**Scientist:** The target is a STAS domain-containing protein, possibly just one domain of it.

Target sequence: MAAIALPENLDLKAAAPLKAALVERRGAAIEIEADKVRRLGGLCLQVLLAGRKAWEQDGQVFSIKGPSEAFVETIRLFGAEGALLSAEFQGAES

Starting nanobody, numbered sequentially along the chain: DVQLVESGGGLVQAGGSLRLSCAASGFTIDSYSMYWGRQAPGKGREWVSGIYEGSGLIAYASSVKGRFTISRDNAKNTLYLQMNNLKPEDTALYYCAKKEGADGPFDYWGQGTQVTVSS

The predicted pose of the binder on its target:
Amino acid sequence: MAAIALPENLDLKAAAPLKAALVERRGAAIEIEADKVRRLGGLCLQVLLAGRKAWEQDGQVFSIKGPSEAFVETIRLFGAEGALLSAEFQGAES
Amino acid sequence: DVQLVESGGGLVQAGGSLRLSCAASGFTIDSYSMYWGRQAPGKGREWVSGIYEGSGLIAYASSVKGRFTISRDNAKNTLYLQMNNLKPEDTALYYCAKKEGADGPFDYWGQGTQVTVSS
């Protein structure tokens, strides 16, 4: 299992590094620390959504840990809260 | 002429701390993803931590999360690994690595620096 610490600004320039980090860690459970995020750009959101689907296909846990208020507000605005913060992808909830 | 030279290893008691350095030459450290790995005697190489180009993204193996911190100093072209609360299981040869592209194995790695943690 690995942990990725998201930076404060997940803008356009961060999309490629975020995708690379996910691709390199695929195959095991992953924890995404989102507590410091101040801005979540749409392209980075799409990268996270694609990552969640990939981990789901692998049957591996994809967990968002401690999401900041800004992170939550953005994913709610785009209707992605269920996809990223679903209990079935945040750990051992039924 | 890419070169990575690790230093800062040594013998330390459990619970202690060390800071490893990886001096890079032949390339600019902030332009590439950089990694720390380790190899314990008789074991395969294990990925420890990575710092990704241009983004501030950092990743850790769960076994070291909360104890190890990766960082870089672009002015000194040097990668660091701050290791706190060291355990005997952290005993290994530690090496840094540079990844050239997104697909495939690491392009270059150093000779390593030995960390030995005694109880």

Every structure and binding outcome here comes from computation rather than measurement.

What does the binder substitution S33N, in CDR1, do?

**Colleague:** Predicted binding is stronger, so this variant becomes the current lead. Binder S33 has no consistent contact with the target, whereas N33 just reaches the target's helical residues A20 and E24. A slightly longer polar side chain may suit that spot, though such light contact is only a partial explanation.

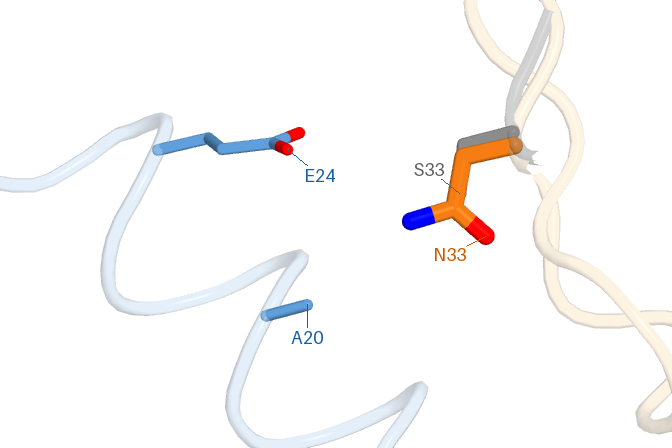
S33N beside target A20 and E24, with the old side chain in gray, the new one in orange and target residues in blue. Throughout, dashed lines are the polar contacts of just the one model drawn; the description keeps to bonds found in a majority of the models.

**Scientist:** With N33 carried forward, how does S55L in CDR2 fare?

**Colleague:** It comes out behind in the prediction. Binder S55 rests against target A14 and P17, and leucine keeps only A14. The longer side chain probably fits less well against this part of the helix.

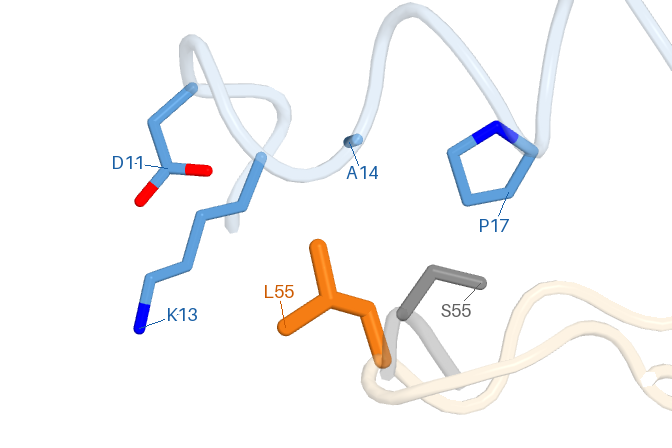
S55L with target D11, K13, A14 and P17.

**Scientist:** What about K99H in CDR3?

**Colleague:** That scores far below the current lead. Binder K99 forms a salt bridge with target E24, and with histidine no reliable binding arrangement emerges. Histidine is shorter and mostly uncharged at neutral pH, so loss of the charge pair is a likely cause.

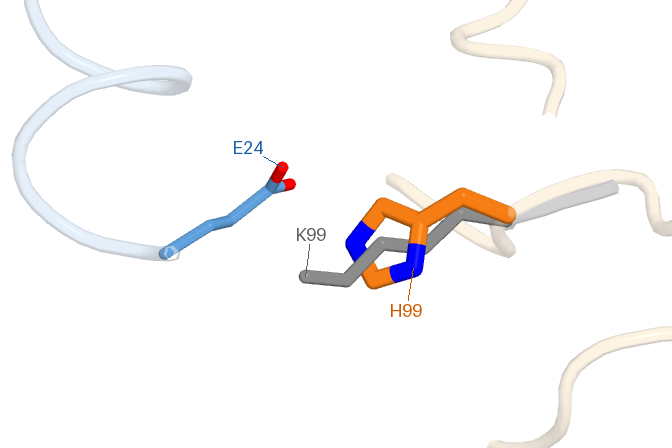
K99H overlaid on the lead's pose, with target E24.

**Scientist:** And Y52Q, in CDR2?

**Colleague:** It is expected to be a much weaker binder. Binder Y52 lies across target P17, A20, A21 and E24 and hydrogen-bonds to E24. The glutamine variant cannot be placed with confidence. Glutamine can form hydrogen bonds, but presumably cannot replace the ring's broad contact with the helix.

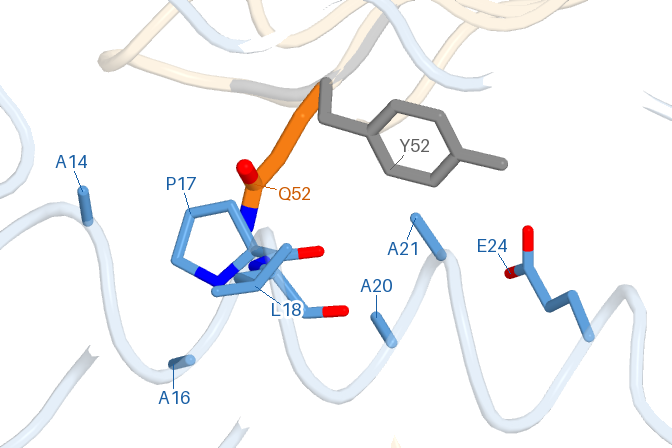
Y52Q overlaid on the lead's pose, near target P17, A20, A21 and E24.

**Scientist:** Back in CDR1, what happens with N33T?

**Colleague:** Predicted binding is weaker, and N33 stays. Threonine gives up asparagine's light touch on target A20 and E24. Elsewhere, binder Y35 stops packing against target E24, and binder W47 loses target A2. Like serine, threonine may be too short to reach the helix.

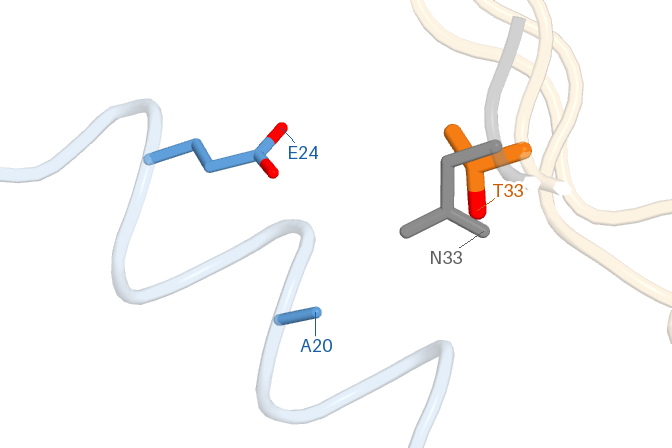
N33T with target A20 and E24.

**Scientist:** How does the round with A59L, in CDR2, turn out?

**Colleague:** It falls far behind in the prediction. The methyl group of binder A59 sits against I4 on a target strand, and the leucine variant has no dependable pose. The neighboring binder residues I58 and Y60 hydrogen-bond to that strand backbone to backbone, which probably leaves little room for a larger side chain.

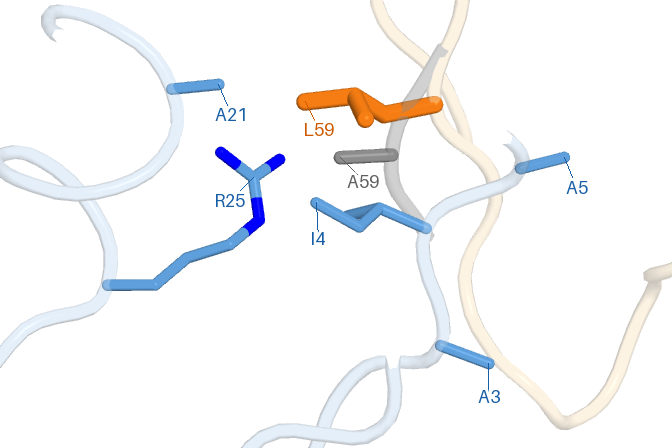
A59L with target A3, I4, A5, A21 and R25.

**Scientist:** What does A102T do in CDR3?

**Colleague:** Predicted binding is about the same, so the lead keeps alanine. Binder A102 only grazes target E24, while threonine settles against target A20. That new contact brings no clear advantage.

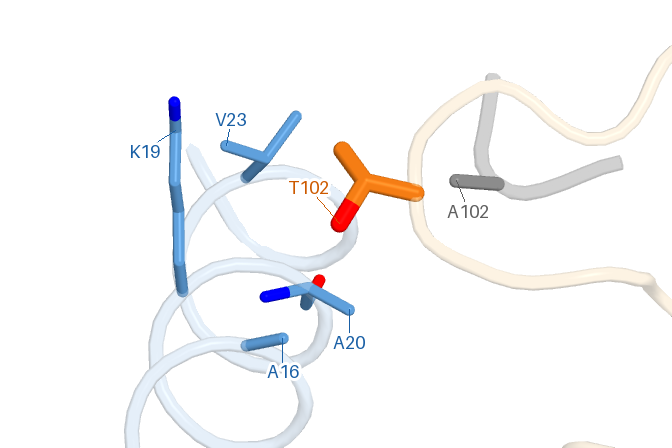
A102T with target A16, K19, A20 and V23.

**Scientist:** And N33M in CDR1?

**Colleague:** It scores below the current lead. Methionine still brushes target E24 but no longer reaches A20, and binder W47 again loses target A2. Length alone does not seem to be enough here, and asparagine's combination of reach and polarity may be what counts.

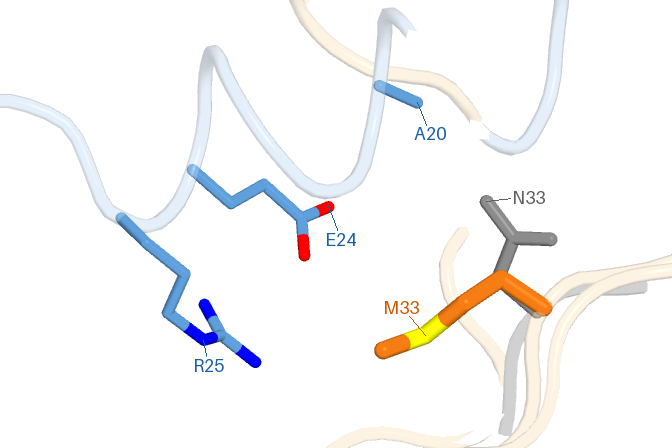
N33M with target A20, E24 and R25.

**Scientist:** How does Y52I compare?

**Colleague:** Predicted binding is far weaker. In place of tyrosine's packing along the target helix and its hydrogen bond to target E24, there is no trustworthy pose. Isoleucine is hydrophobic, but it has neither a flat ring nor a hydroxyl, which may be why it cannot stand in.

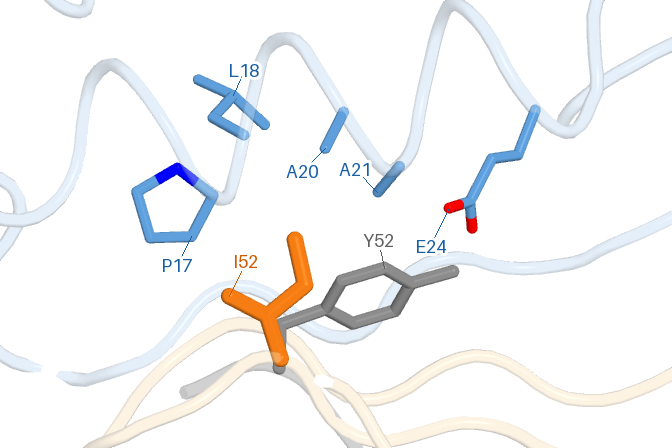
Y52I overlaid on the lead's pose, with target P17, L18, A20, A21 and E24.

**Scientist:** What comes of S55Y?

**Colleague:** This variant is expected to be a weaker binder. Serine's contacts with target A14 and P17 give way to a glancing touch on P7, in a target loop. As with leucine, the side chain seems too large to sit where serine does.

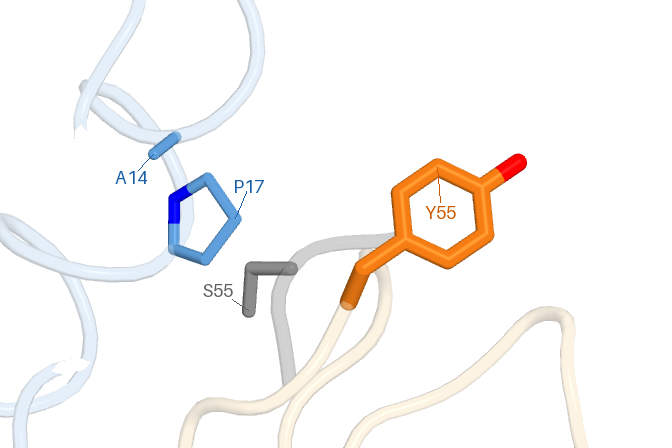
S55Y with target A14 and P17.

**Scientist:** And S55V at the same position?

**Colleague:** It comes out roughly level in the prediction, and S55 stays. Valine preserves the contacts with target A14 and P17 and adds K13. Set beside leucine and tyrosine, this suggests that compactness matters more here than polarity.

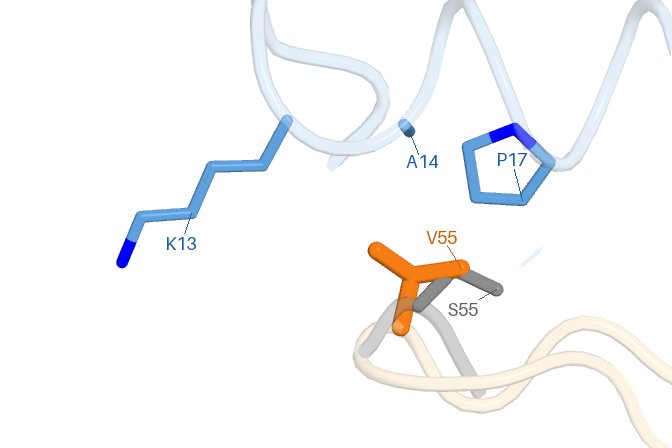
S55V with target K13, A14 and P17.

**Scientist:** What is the outcome for A59I?

**Colleague:** It scores below the lead. Isoleucine loses alanine's packing against target I4 and only skims target A5, P7 and L18, and the whole binder shifts. Binder W47 trades target A2 for I4, binder L57 trades target I4 for A14, and binder S55 loses target P17. Binder Y60 gains a backbone hydrogen bond with target A5. The extra bulk appears to force a less favorable alignment along the strand.

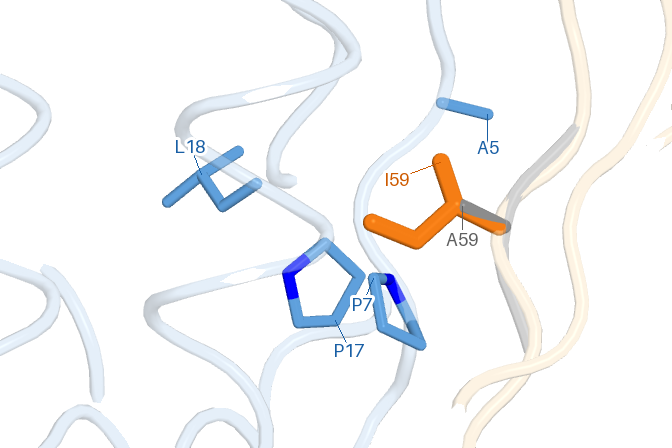
A59I with the old binder overlaid on the new pose, near target A5, P7, P17 and L18.

**Scientist:** What about Y35I in CDR1?

**Colleague:** The prediction puts it far behind. Binder Y35 both packs against target E24 and hydrogen-bonds to it, and the isoleucine variant finds no convincing placement. A shorter, nonpolar side chain cannot donate that bond, which plausibly contributes to the drop.

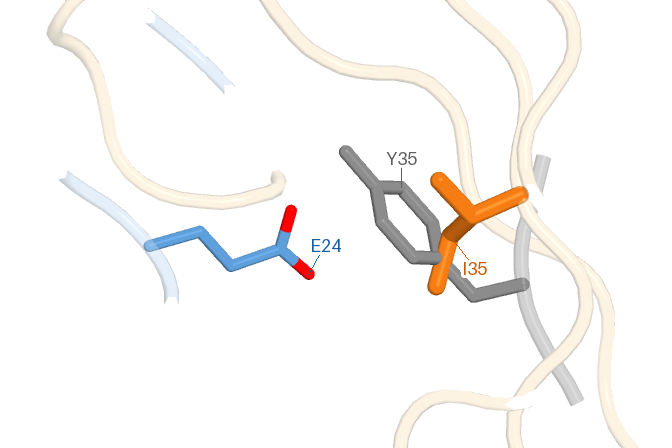
Y35I with target E24.

**Scientist:** How does Y52H do?

**Colleague:** It scores far below the current lead. The modelled complex is too uncertain to show whether any of tyrosine's helix contacts survive. Histidine is aromatic, but its smaller, more polar ring is probably a poor cover for target P17, A20 and A21.

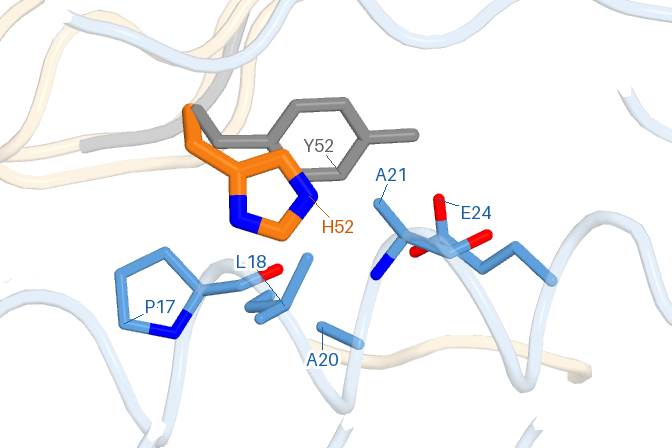
Y52H overlaid on the lead's pose, with target P17, L18, A20, A21 and E24.

**Scientist:** What happens with L57I in CDR2?

**Colleague:** Predicted binding is much stronger, and the current lead now carries I57 along with N33. Leucine contacts target I4, P7 and L18. Isoleucine keeps P7 and L18, gives up I4, and adds target L10 and P17. The two side chains are the same size, so shape is the likely explanation: branching closer to the backbone may fit the hydrophobic patch between the target's loop and helix better.

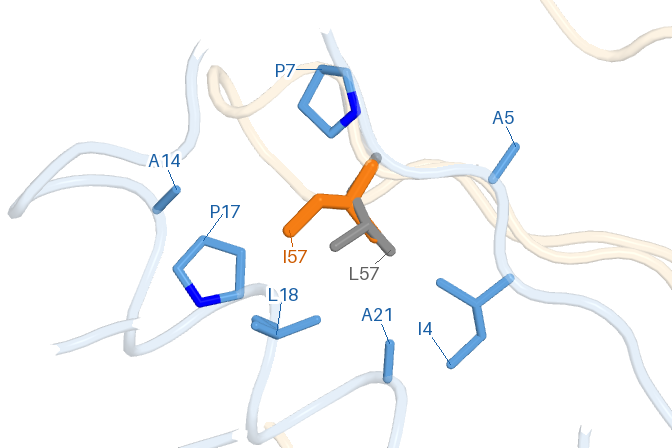
L57I among target I4, P7, P17 and L18.

**Scientist:** On that background, what does Y52F do?

**Colleague:** It comes out behind in the prediction. Phenylalanine still lies against target A20, A21 and E24, but the hydrogen bond to E24 and the contact with P17 are gone. Binder A59 also loses target I4. The ring seems sufficient to maintain a pose, with the hydroxyl improving the fit.

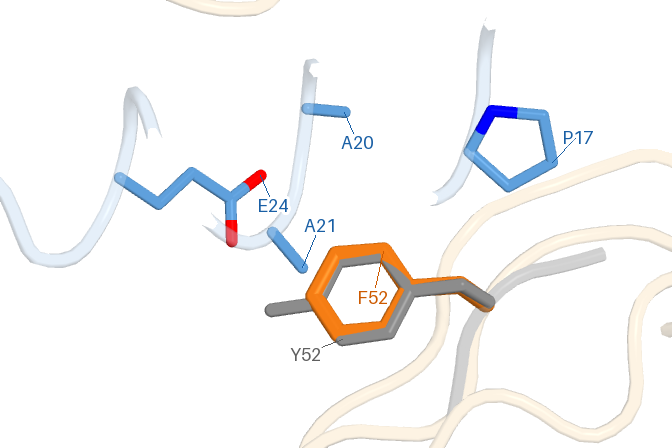
Y52F with target P17, A20, A21 and E24.

**Scientist:** And the CDR3 substitution P105E?

**Colleague:** Predicted binding is essentially unchanged, and P105 is kept. Neither proline nor glutamate makes lasting contact with the target, which may be why so different a side chain is tolerated.

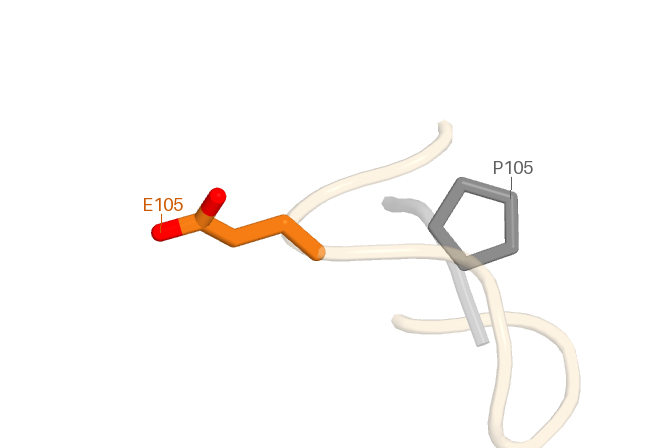
P105E, with no target residue near enough to be drawn.

**Scientist:** How does K99Y fare?

**Colleague:** It is expected to be a far weaker binder. The substitution removes lysine's salt bridge to target E24, and the variant cannot be positioned reliably. As with histidine, a ring seems unable to replace a flexible, positively charged side chain.

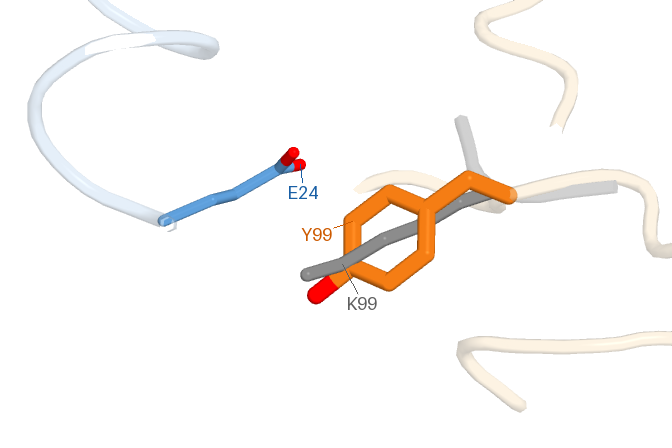
K99Y overlaid on the lead's pose, with target E24.

**Scientist:** Which design is best overall?

**Colleague:** The one combining S33N and L57I. Its predicted binding is far stronger than the starting design's, although confidence in its modelled interface is only moderate.

Its sequence is: DVQLVESGGGLVQAGGSLRLSCAASGFTIDSYNMYWGRQAPGKGREWVSGIYEGSGIIAYASSVKGRFTISRDNAKNTLYLQMNNLKPEDTALYYCAKKEGADGPFDYWGQGTQVTVSS

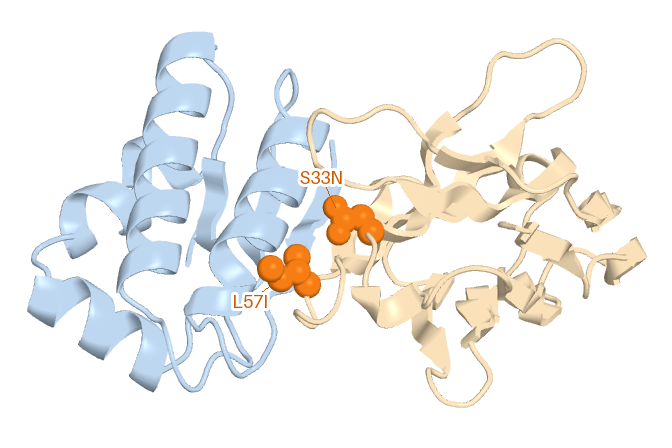
The whole final complex, with the target in pale blue, the binder in pale orange and the side chains changed by S33N and L57I as orange spheres.

**Scientist:** So what does this target want from a binder?

**Colleague:** The predictions favor surrounding target E24 with hydrogen bonds from binder Y35 and Y52 and a salt bridge from binder K99. Every replacement tried at those positions scores lower. At 52 a broad aromatic ring appears to matter most, with the hydroxyl adding to it. Nearby, asparagine is the best of the residues tried at binder position 33.

They also favor isoleucine at binder position 57, against target P7, L10, P17 and L18. Along the target's N-terminal stretch, binder I58, Y60 and S62 form backbone hydrogen bonds with target A5, A3 and M1, respectively. In the framework, binder W47 rests against target A2 and R25, and binder K65 forms salt bridges with target E31 and E33. No round varies those backbone-bonding or framework residues, so their importance is inferred from the structure alone.

The predictions argue against bulk at binder position 59, where alanine does best, and at 55, where serine or valine fits. They also argue against removing any of the hydrogen-bonding or charged partners of target E24. Binder positions 102 and 105 tolerate the substitutions tried, with no predicted gain.